Design review of a minibinder against L-rhamnose mutarotase

A loop tryptophan is the most distinctive residue of this site on bacterial L-rhamnose mutarotase. Around it lie acidic and basic side chains and a helical stretch that carries a second tryptophan. The binder is a helical protein of 80 residues. All structures and binding effects here are computed, and however plausible they look, none has been measured.

Target sequence: MKRIAEIIRVKKDRLSEYVKLHNNIPDEVLVEIKKANISNYSIFLDKETLFAYFEYTGDDFERDMSRMAKSEIIKIWWRKTDLCQEPFLDRDQGDWWKKLEQVFLWSK

Starting binder sequence: MTREEKKKLVEEAKKQYEELKKNYKEKPKGNEYTLNRILSNARYILEKLEKDPDMGDEKLKEEVKDLREFIELFEHDMNQ

Predicted complex (target, then binder):
Amino acid sequence: MKRIAEIIRVKKDRLSEYVKLHNNIPDEVLVEIKKANISNYSIFLDKETLFAYFEYTGDDFERDMSRMAKSEIIKIWWRKTDLCQEPFLDRDQGDWWKKLEQVFLWSK
Amino acid sequence: MTREEKKKLVEEAKKQYEELKKNYKEKPKGNEYTLNRILSNARYILEKLEKDPDMGDEKLKEEVKDLREFIELFEHDMNQ
Repeated sequence: MKRIAEIIRVKKDRLSEYVKLHNNIPDEVLVEIKKANISNYSIFLDKETLFAYFEYTGDDFERDMSRMAKSEIIKIWWRKTDLCQEPFLDRDQGDWWKKLEQVFLWSK
Repeated sequence: MTREEKKKLVEEAKKQYEELKKNYKEKPKGNEYTLNRILSNARYILEKLEKDPDMGDEKLKEEVKDLREFIELFEHDMNQ
């Protein structure tokens, strides 16, 4: 199992739109997330910073994400969320969200 | 933005475009998530360049127009 934490900014003038999108997330998007072996997915907001946490239980993340990326409902969904977001300049090359380093884990 | 900042964004967009063209033409299996992230980055760069009201450089304007057209063509082909 992998624990992933990532951040991105939400555009100030689209913050309400972003929240509304997630209040009305299509069930098919959630099904695709589950099929990708993603669980315990949450997004937190502080000012204009979005903090996402999720757990990945699969064996090949790039393959699972590529299968998800073929879904037309996911493509439409990501277009809508991308328009609300602004990436951090210091993210890794090729990333959209900025990856965070895990510095502590206590799993009981 | 300064002219140098705009030139850097255009250079980054050209890198995104070349990566996109390579991935689309070769169509390697399992690259769909990579293509999605490239598109997200390219659209962001284009948005920043288009929002800047000081686009007095005619060459830069043409390059931004070319980038817009390439992204639209790629999106059209991806949806077929």

In the starting model, the binder's second helix lies across the site. Near its beginning, the binder's Gly30, Glu32 and Tyr33 meet the target's Ser66, and Tyr33 and Asn36 rest against the target's Trp78. Farther along, the binder's Ser40 and Tyr44 touch the loop tryptophan, Trp96. Each candidate is made from the parent, meaning the best design so far, and is compared with it.

1. Arg43Pro. One would expect this variant to bind the target far more weakly than the parent does. The binder's Arg43, in the second helix, lies against the target's Arg79 despite their shared positive charge. With proline there, no reliable bound arrangement emerges. Proline lacks a backbone amide hydrogen and tends to bend helices, so the likely cause is damage to the main binding helix, which would outweigh any relief of repulsion. The parent stays.

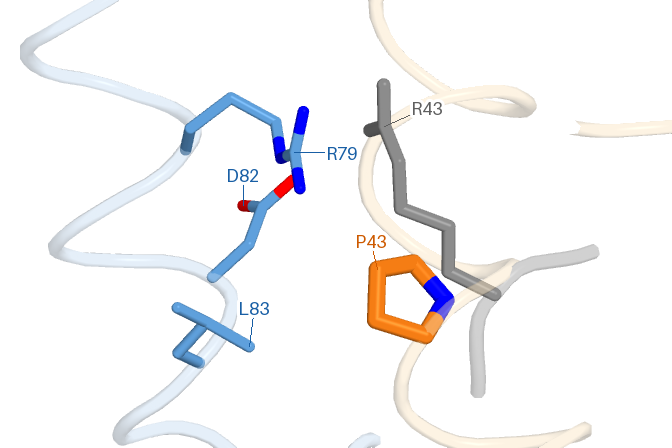
Arg43Pro, laid onto the parent's pose near the target's Arg79, Asp82 and Leu83, with the old side chain gray, the new one orange and target residues blue. The close-ups each come from a single predicted structure, whose polar contacts are dashed; the text counts only contacts that most of the models share.

2. Glu32Ile + Asn36Leu. Predicted binding is far worse than the parent's. In the second helix, the binder's Glu32 touches the target's Ser66 and forms a salt bridge with its Lys70, while Asn36 meets the target's Trp78. The variant cannot be placed on the target with confidence. Isoleucine cannot pair with a lysine's charge, and leucine may fit poorly beside the tryptophan, but the effects cannot be separated. Neither substitution is kept.

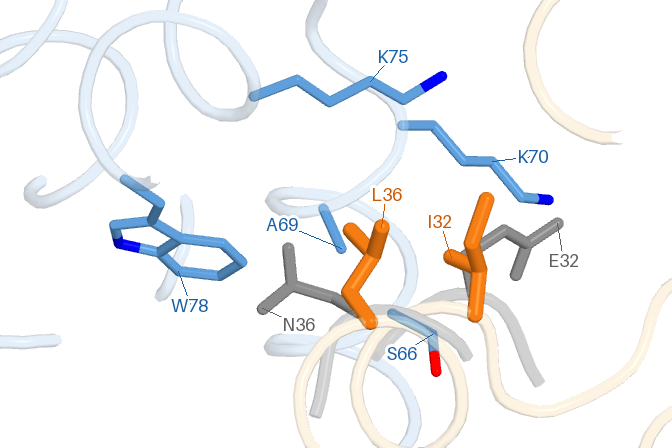
Glu32Ile + Asn36Leu with the target's Ser66, Lys70 and Trp78.

3. Met78Tyr. The predicted affinity stays about where it was. The binder's Met78, near the end of the third helix, only grazes the target's Lys75, and tyrosine does the same. A larger, aromatic side chain apparently finds little to engage at this edge. Methionine remains.

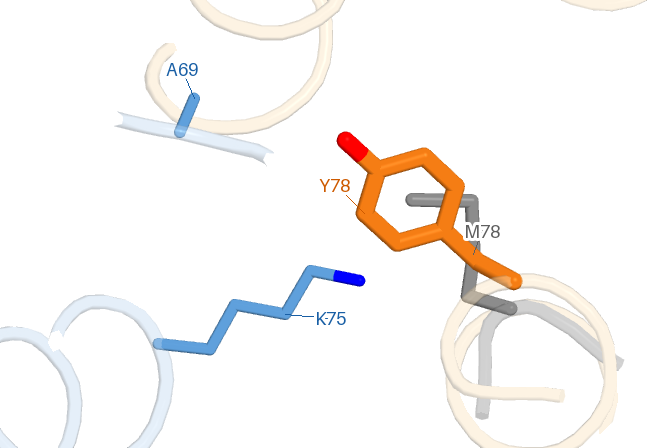
Met78Tyr near the target's Ala69 and Lys75.

4. Asn36Ile + Ile38Leu. The modelled interface is plausibly less stable than the parent's. The binder shifts: position 36 leaves the target's Trp78 for Ala69 and Lys70, and position 38, also in the second helix but previously out of contact, reaches the target's Trp96. The binder's Arg37 gains contact with the target's Trp78 and a salt bridge to Asp82. However, the backbone hydrogen bonds from the binder's Gly30 and Tyr33 to the target's Ser66 disappear, as does the bond from its Ser40 to the target's Asp82. The new contacts seem not to repay those losses, and the pair is dropped.

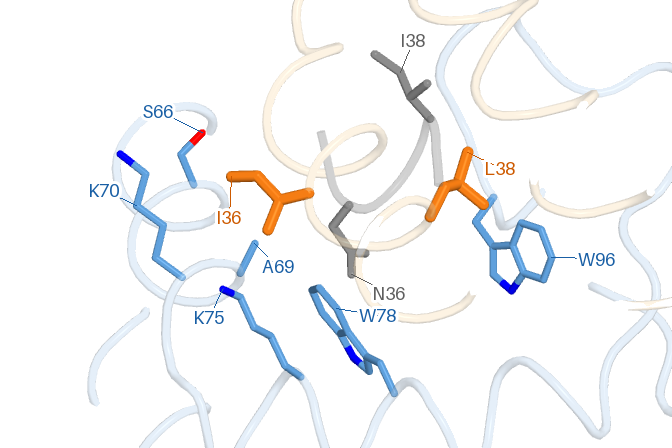
Asn36Ile + Ile38Leu with the target's Ala69, Lys70, Trp78 and Trp96.

5. Gly30Gln + Arg43Trp. This pair is predicted to be a strongly affinity-reducing change. The binder's Gly30 sits in the loop before the second helix, where its backbone hydrogen-bonds to the target's Ser66, and Arg43 lies along the target's Arg79. The variant has no dependable pose. Glutamine may resist a loop shape that glycine allows, or the rigid indole may crowd a space that suits a flexible arginine. The parent is unchanged.

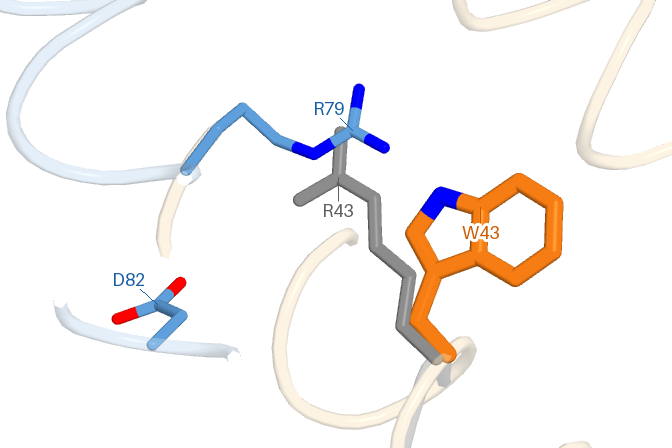
Arg43Trp, laid onto the parent's pose beside the target's Arg79 and Asp82.

6. Tyr44Ala + Glu75Thr. The computed effect on binding is highly unfavorable. The binder's Tyr44 spreads its ring from the second helix across the target's Glu86, Pro87 and Trp96, and its Glu75 reaches from the third helix to form a salt bridge with the target's Arg79. No convincing complex remains. Alanine cannot cover the same surface and threonine has no charge, so either loss could be responsible. Both original residues stay.

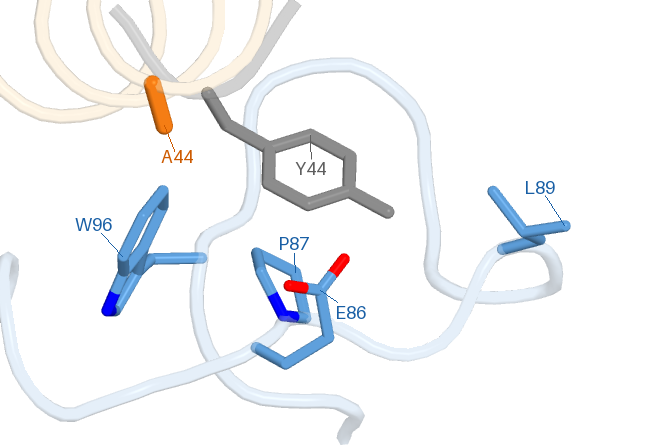
Tyr44Ala with the target's Glu86, Pro87 and Trp96.

7. Thr34Val. One would expect this variant to bind the target more tightly than the parent does. The binder's Thr34, in the second helix, just brushes the target's Glu62, and valine makes no lasting contact with the target. Elsewhere, the binder's Asn79 gains a hydrogen bond to the target's Lys75, while its Glu32 loses the salt bridge to the target's Lys70. These contacts do not readily explain the gain. Exchanging a hydroxyl for a methyl group may improve the binder's own packing. This candidate becomes the parent.

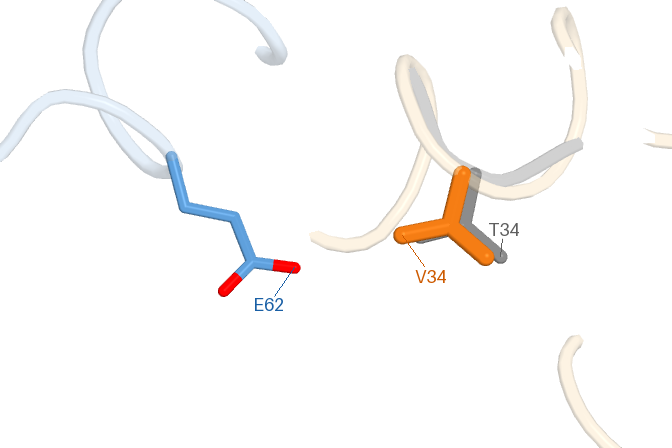
Thr34Val near the target's Glu62.

8. Lys59Glu. Predicted binding is on par with the parent's. Position 59 lies in the binder's third helix, and neither side chain engages the target. Reversing a charge this far from the interface seems to matter little, and lysine is retained.

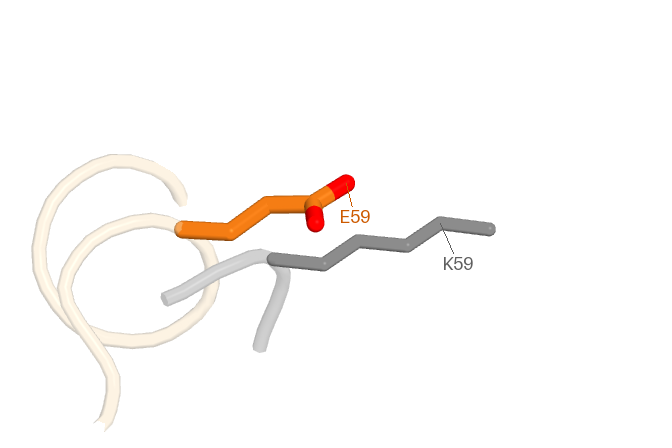
Lys59Glu, with no target residue close enough to be drawn.

9. Glu32Met + Glu75Asp. The predicted affinity falls sharply. In the current parent, the binder's Glu32 lies against the target's Ser66, Ala69 and Lys70, with its backbone hydrogen-bonded to Ser66, and its Glu75 still pairs with the target's Arg79. The variant's position on the target is uncertain. Methionine removes a negative charge beside a lysine, while aspartate keeps its charge but may be too short to reach the arginine. Either could matter, and neither is adopted.

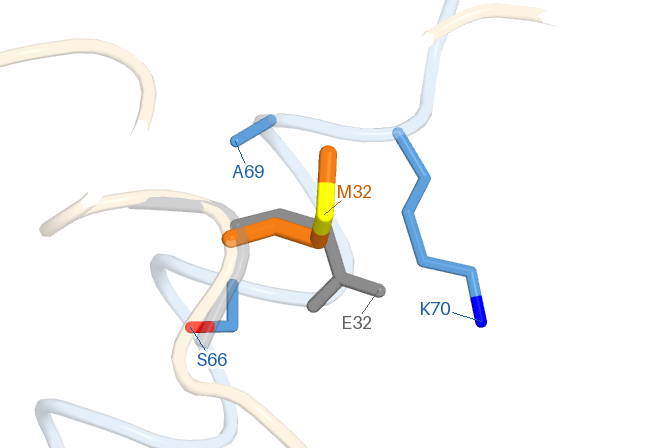
Glu32Met, laid onto the parent's pose beside the target's Ser66, Ala69 and Lys70.

10. Gln16Tyr + Ile38Leu. The modelled interface is plausibly more stable than before. Neither binder position holds a contact with the target in the parent. Now Tyr16, in the first helix, lightly touches the target's Arg91, and Leu38 skims its Gly94. Such faint contacts explain little, although the new side chains may help seat the binder against this loop. Leu38 also appears in candidate 4, with the opposite outcome, so its value alone is unknown. Both substitutions pass into the new parent.

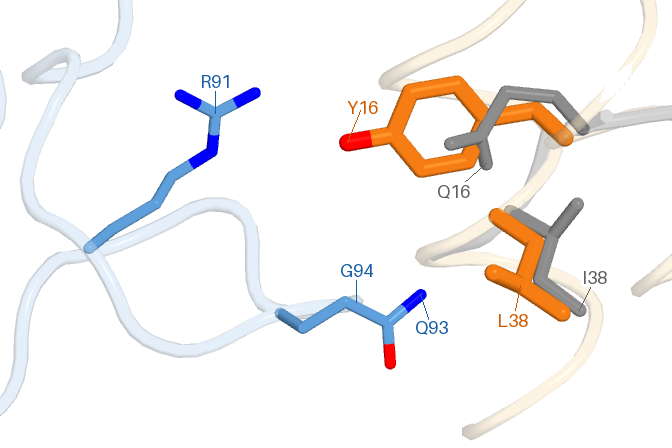
Gln16Tyr + Ile38Leu with the target's Arg91, Gln93 and Gly94.

11. Glu32Tyr + Arg37Tyr. In the model, this is a change that greatly reduces affinity. The binder's Tyr32 keeps the contacts of Glu32 with the target's Ser66 and Lys70 and adds Ala69. The binder's Arg37, in the second helix, has a salt bridge to the target's Asp95 and sits near the similarly charged Lys99; tyrosine gives up both and leans on Trp96. The binder's Tyr33 also loses its hold on the target's Ser66, including the backbone hydrogen bond. Added aromatic surface appears to be a poor trade for these polar interactions. The parent stands.

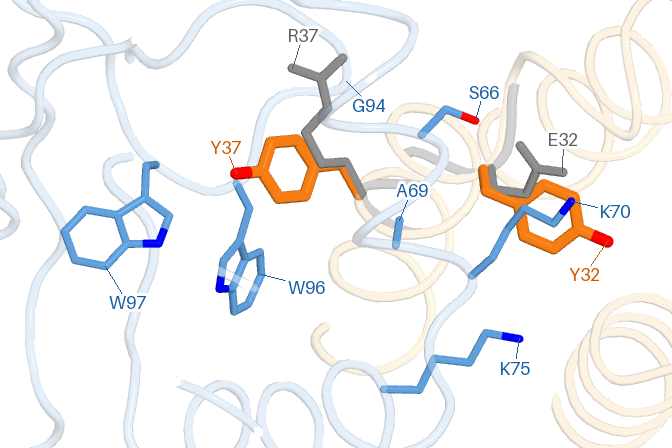
Glu32Tyr + Arg37Tyr with the target's Ser66, Ala69, Lys70 and Trp96.

12. Leu73Lys. The computed effect on binding is essentially null. The binder's position 73, in the third helix, stays clear of the target as either leucine or lysine, which probably explains why a new charge is tolerated. Leucine stays.

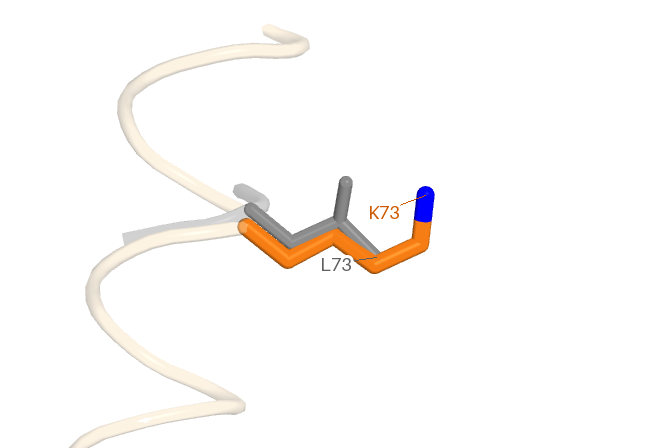
Leu73Lys, with no target residue near enough to appear.

13. Asn41Asp + Glu72Asp. One would expect much weaker binding than the parent's. From the second helix, the binder's Asn41 hydrogen-bonds to the target's Arg91 and to the backbone of Asp95, whereas its Glu72, in the third helix, has no persistent partner on the target. The variant finds no well-defined pose. Position 41 is the likelier cause, though it is not tested alone: aspartate loses the amide's ability to donate hydrogen bonds and brings a negative charge toward the target's Asp95. The pair is set aside.

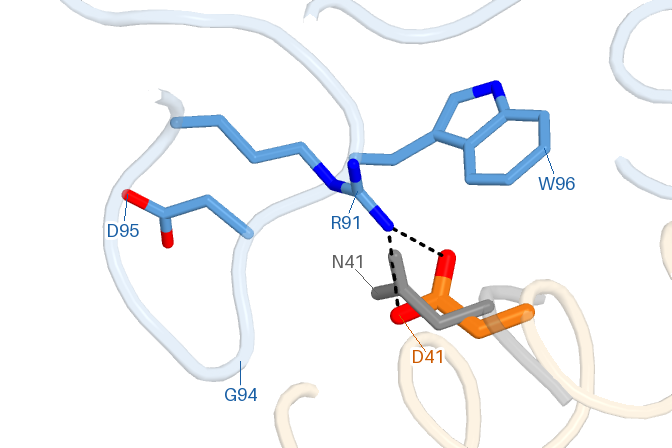
Asn41Asp with the target's Arg91, Gly94, Asp95 and Trp96.

14. Glu19Phe + Glu75Gln. Binding is predicted to be much worse than the parent's. The binder adopts a different pose, in which position 19 of the first helix, formerly out of contact, sets its phenyl ring against the target's Gly94 and Asp95. The binder's Gln75 no longer engages the target, so the salt bridge to Arg79 is gone. The ring may draw the binder out of place, or the missing charge may release it. Neither substitution is carried forward.

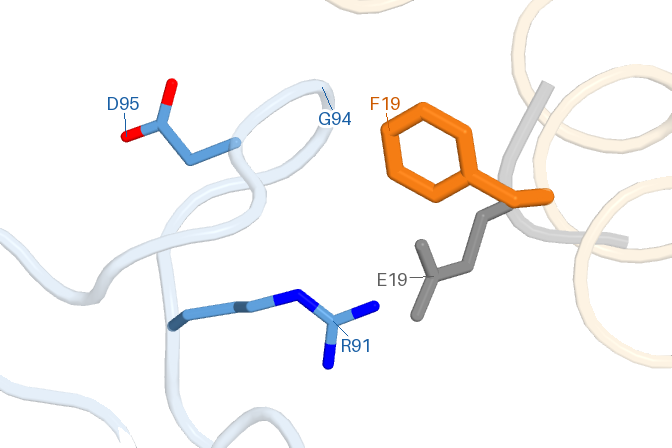
Glu19Phe near the target's Arg91, Gly94 and Asp95, with the parent binder laid onto the new pose.

15. Asn36Phe + Phe70Lys. The predicted affinity rises. Where the binder's Asn36 touches only the target's Trp78, phenylalanine lies against Lys75, Trp78 and Arg79. The binder's position 70, in the third helix, is off the interface before and after. The binder's Arg37 gains a salt bridge to the target's Asp82 and its Asn41 a hydrogen bond to the backbone of the target's Gly94, while Tyr33 loses its packing against the target's Ser66. A flat ring plausibly suits the indole and the long basic side chains around it better than the leucine or isoleucine tried earlier, but all of these come with a second substitution. The pair enters the parent.

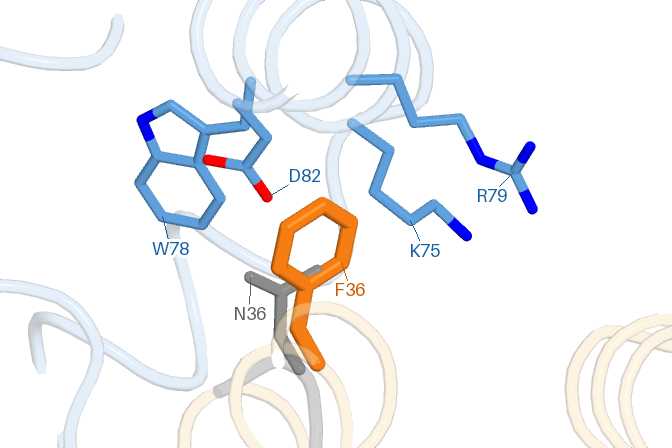
Asn36Phe with the target's Lys75, Trp78, Arg79 and Asp82.

16. Glu19Asp + Glu72Leu. The modelled interface is plausibly as stable as before. In this parent, the binder's Glu19 hydrogen-bonds to the target's Gln93, and its Glu72 forms a salt bridge with the target's Arg79. The shorter aspartate only grazes Gln93, and leucine loses contact altogether. These interactions therefore seem dispensable, perhaps because they are exposed to water and the binder's Glu75 is also available to Arg79. The parent is retained.

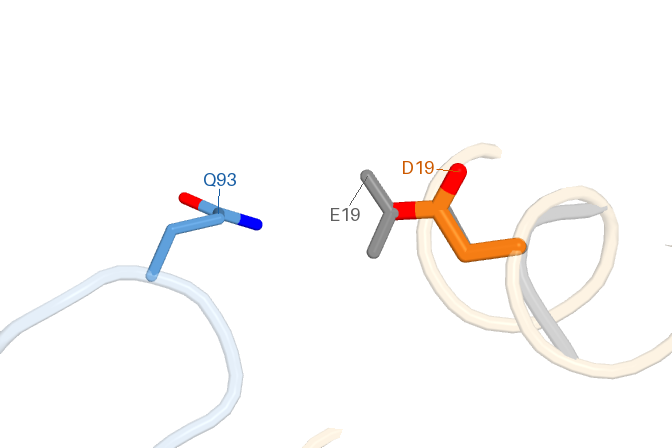
Glu19Asp near the target's Gln93.

17. Ser40Asp. This is predicted to be a severely affinity-reducing change. The binder's Ser40, in the middle of the second helix, hydrogen-bonds to the target's Asp82 and nestles against Trp96. Aspartate loses both interactions and puts its negative charge next to that of Asp82. The bond from the binder's Glu19 to the target's Gln93 also goes. Replacing a small donor with a repelling carboxylate is the probable cause, and serine stays.

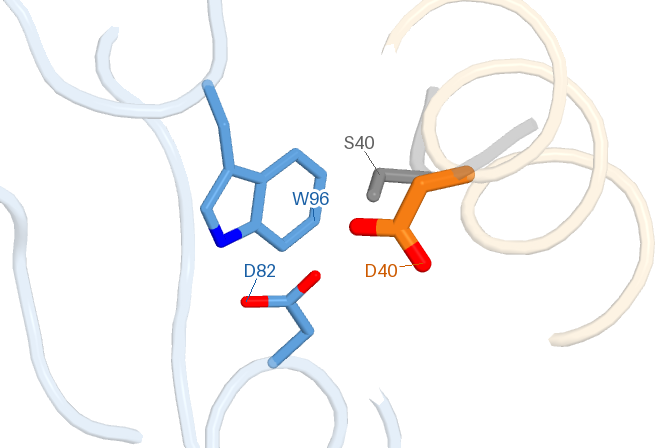
Ser40Asp with the target's Asp82 and Trp96.

The best design overall is candidate 15, which carries Gln16Tyr + Thr34Val + Asn36Phe + Ile38Leu + Phe70Lys. It is predicted to bind far better than the starting design, and its interface is modelled with confidence.

Final binder sequence: MTREEKKKLVEEAKKYYEELKKNYKEKPKGNEYVLFRLLSNARYILEKLEKDPDMGDEKLKEEVKDLREKIELFEHDMNQ

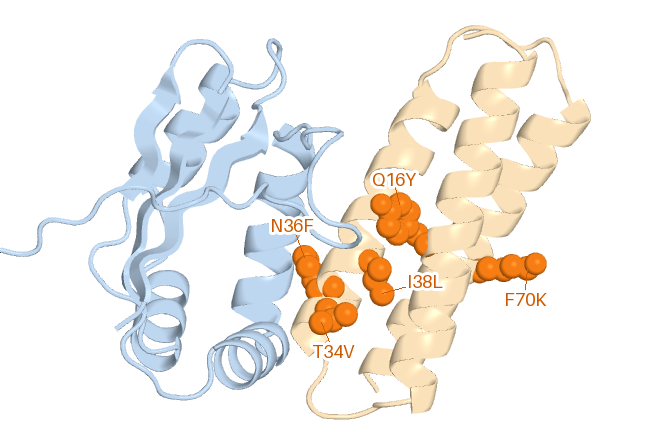
The final complex, with the target pale blue, the binder pale orange and side chains that differ from the start shown as orange spheres.

For this target, the predictions favor an unbroken helix that spans its Trp78 and Trp96. The preferred binder has aromatic side chains at 33 and 36 against the target's Trp78, and a tyrosine at 44 over its Glu86, Pro87 and Trp96. Between them, it has a small hydrogen-bond donor at 40 and an arginine at 37 for the target's Asp82, and a neutral amide at 41 for its Arg91 and the backbone of Gly94 and Asp95. At the flanks, the models favor keeping the binder's backbone bonds to the target's Ser66, along with glutamates at 32 and 75, near the target's Lys70 and Arg79 respectively. Valine at binder position 34 helps, apparently indirectly, while positions 59, 73 and 78 tolerate the substitutions tried.

The predictions argue most directly against proline at 43 in the binding helix and an acid at 40 facing the target's Asp82. They also discourage an acid at 41, a much smaller residue at 44, and trading the charges at 32, 37 and 75 for neutral side chains, although those warnings rest on paired substitutions.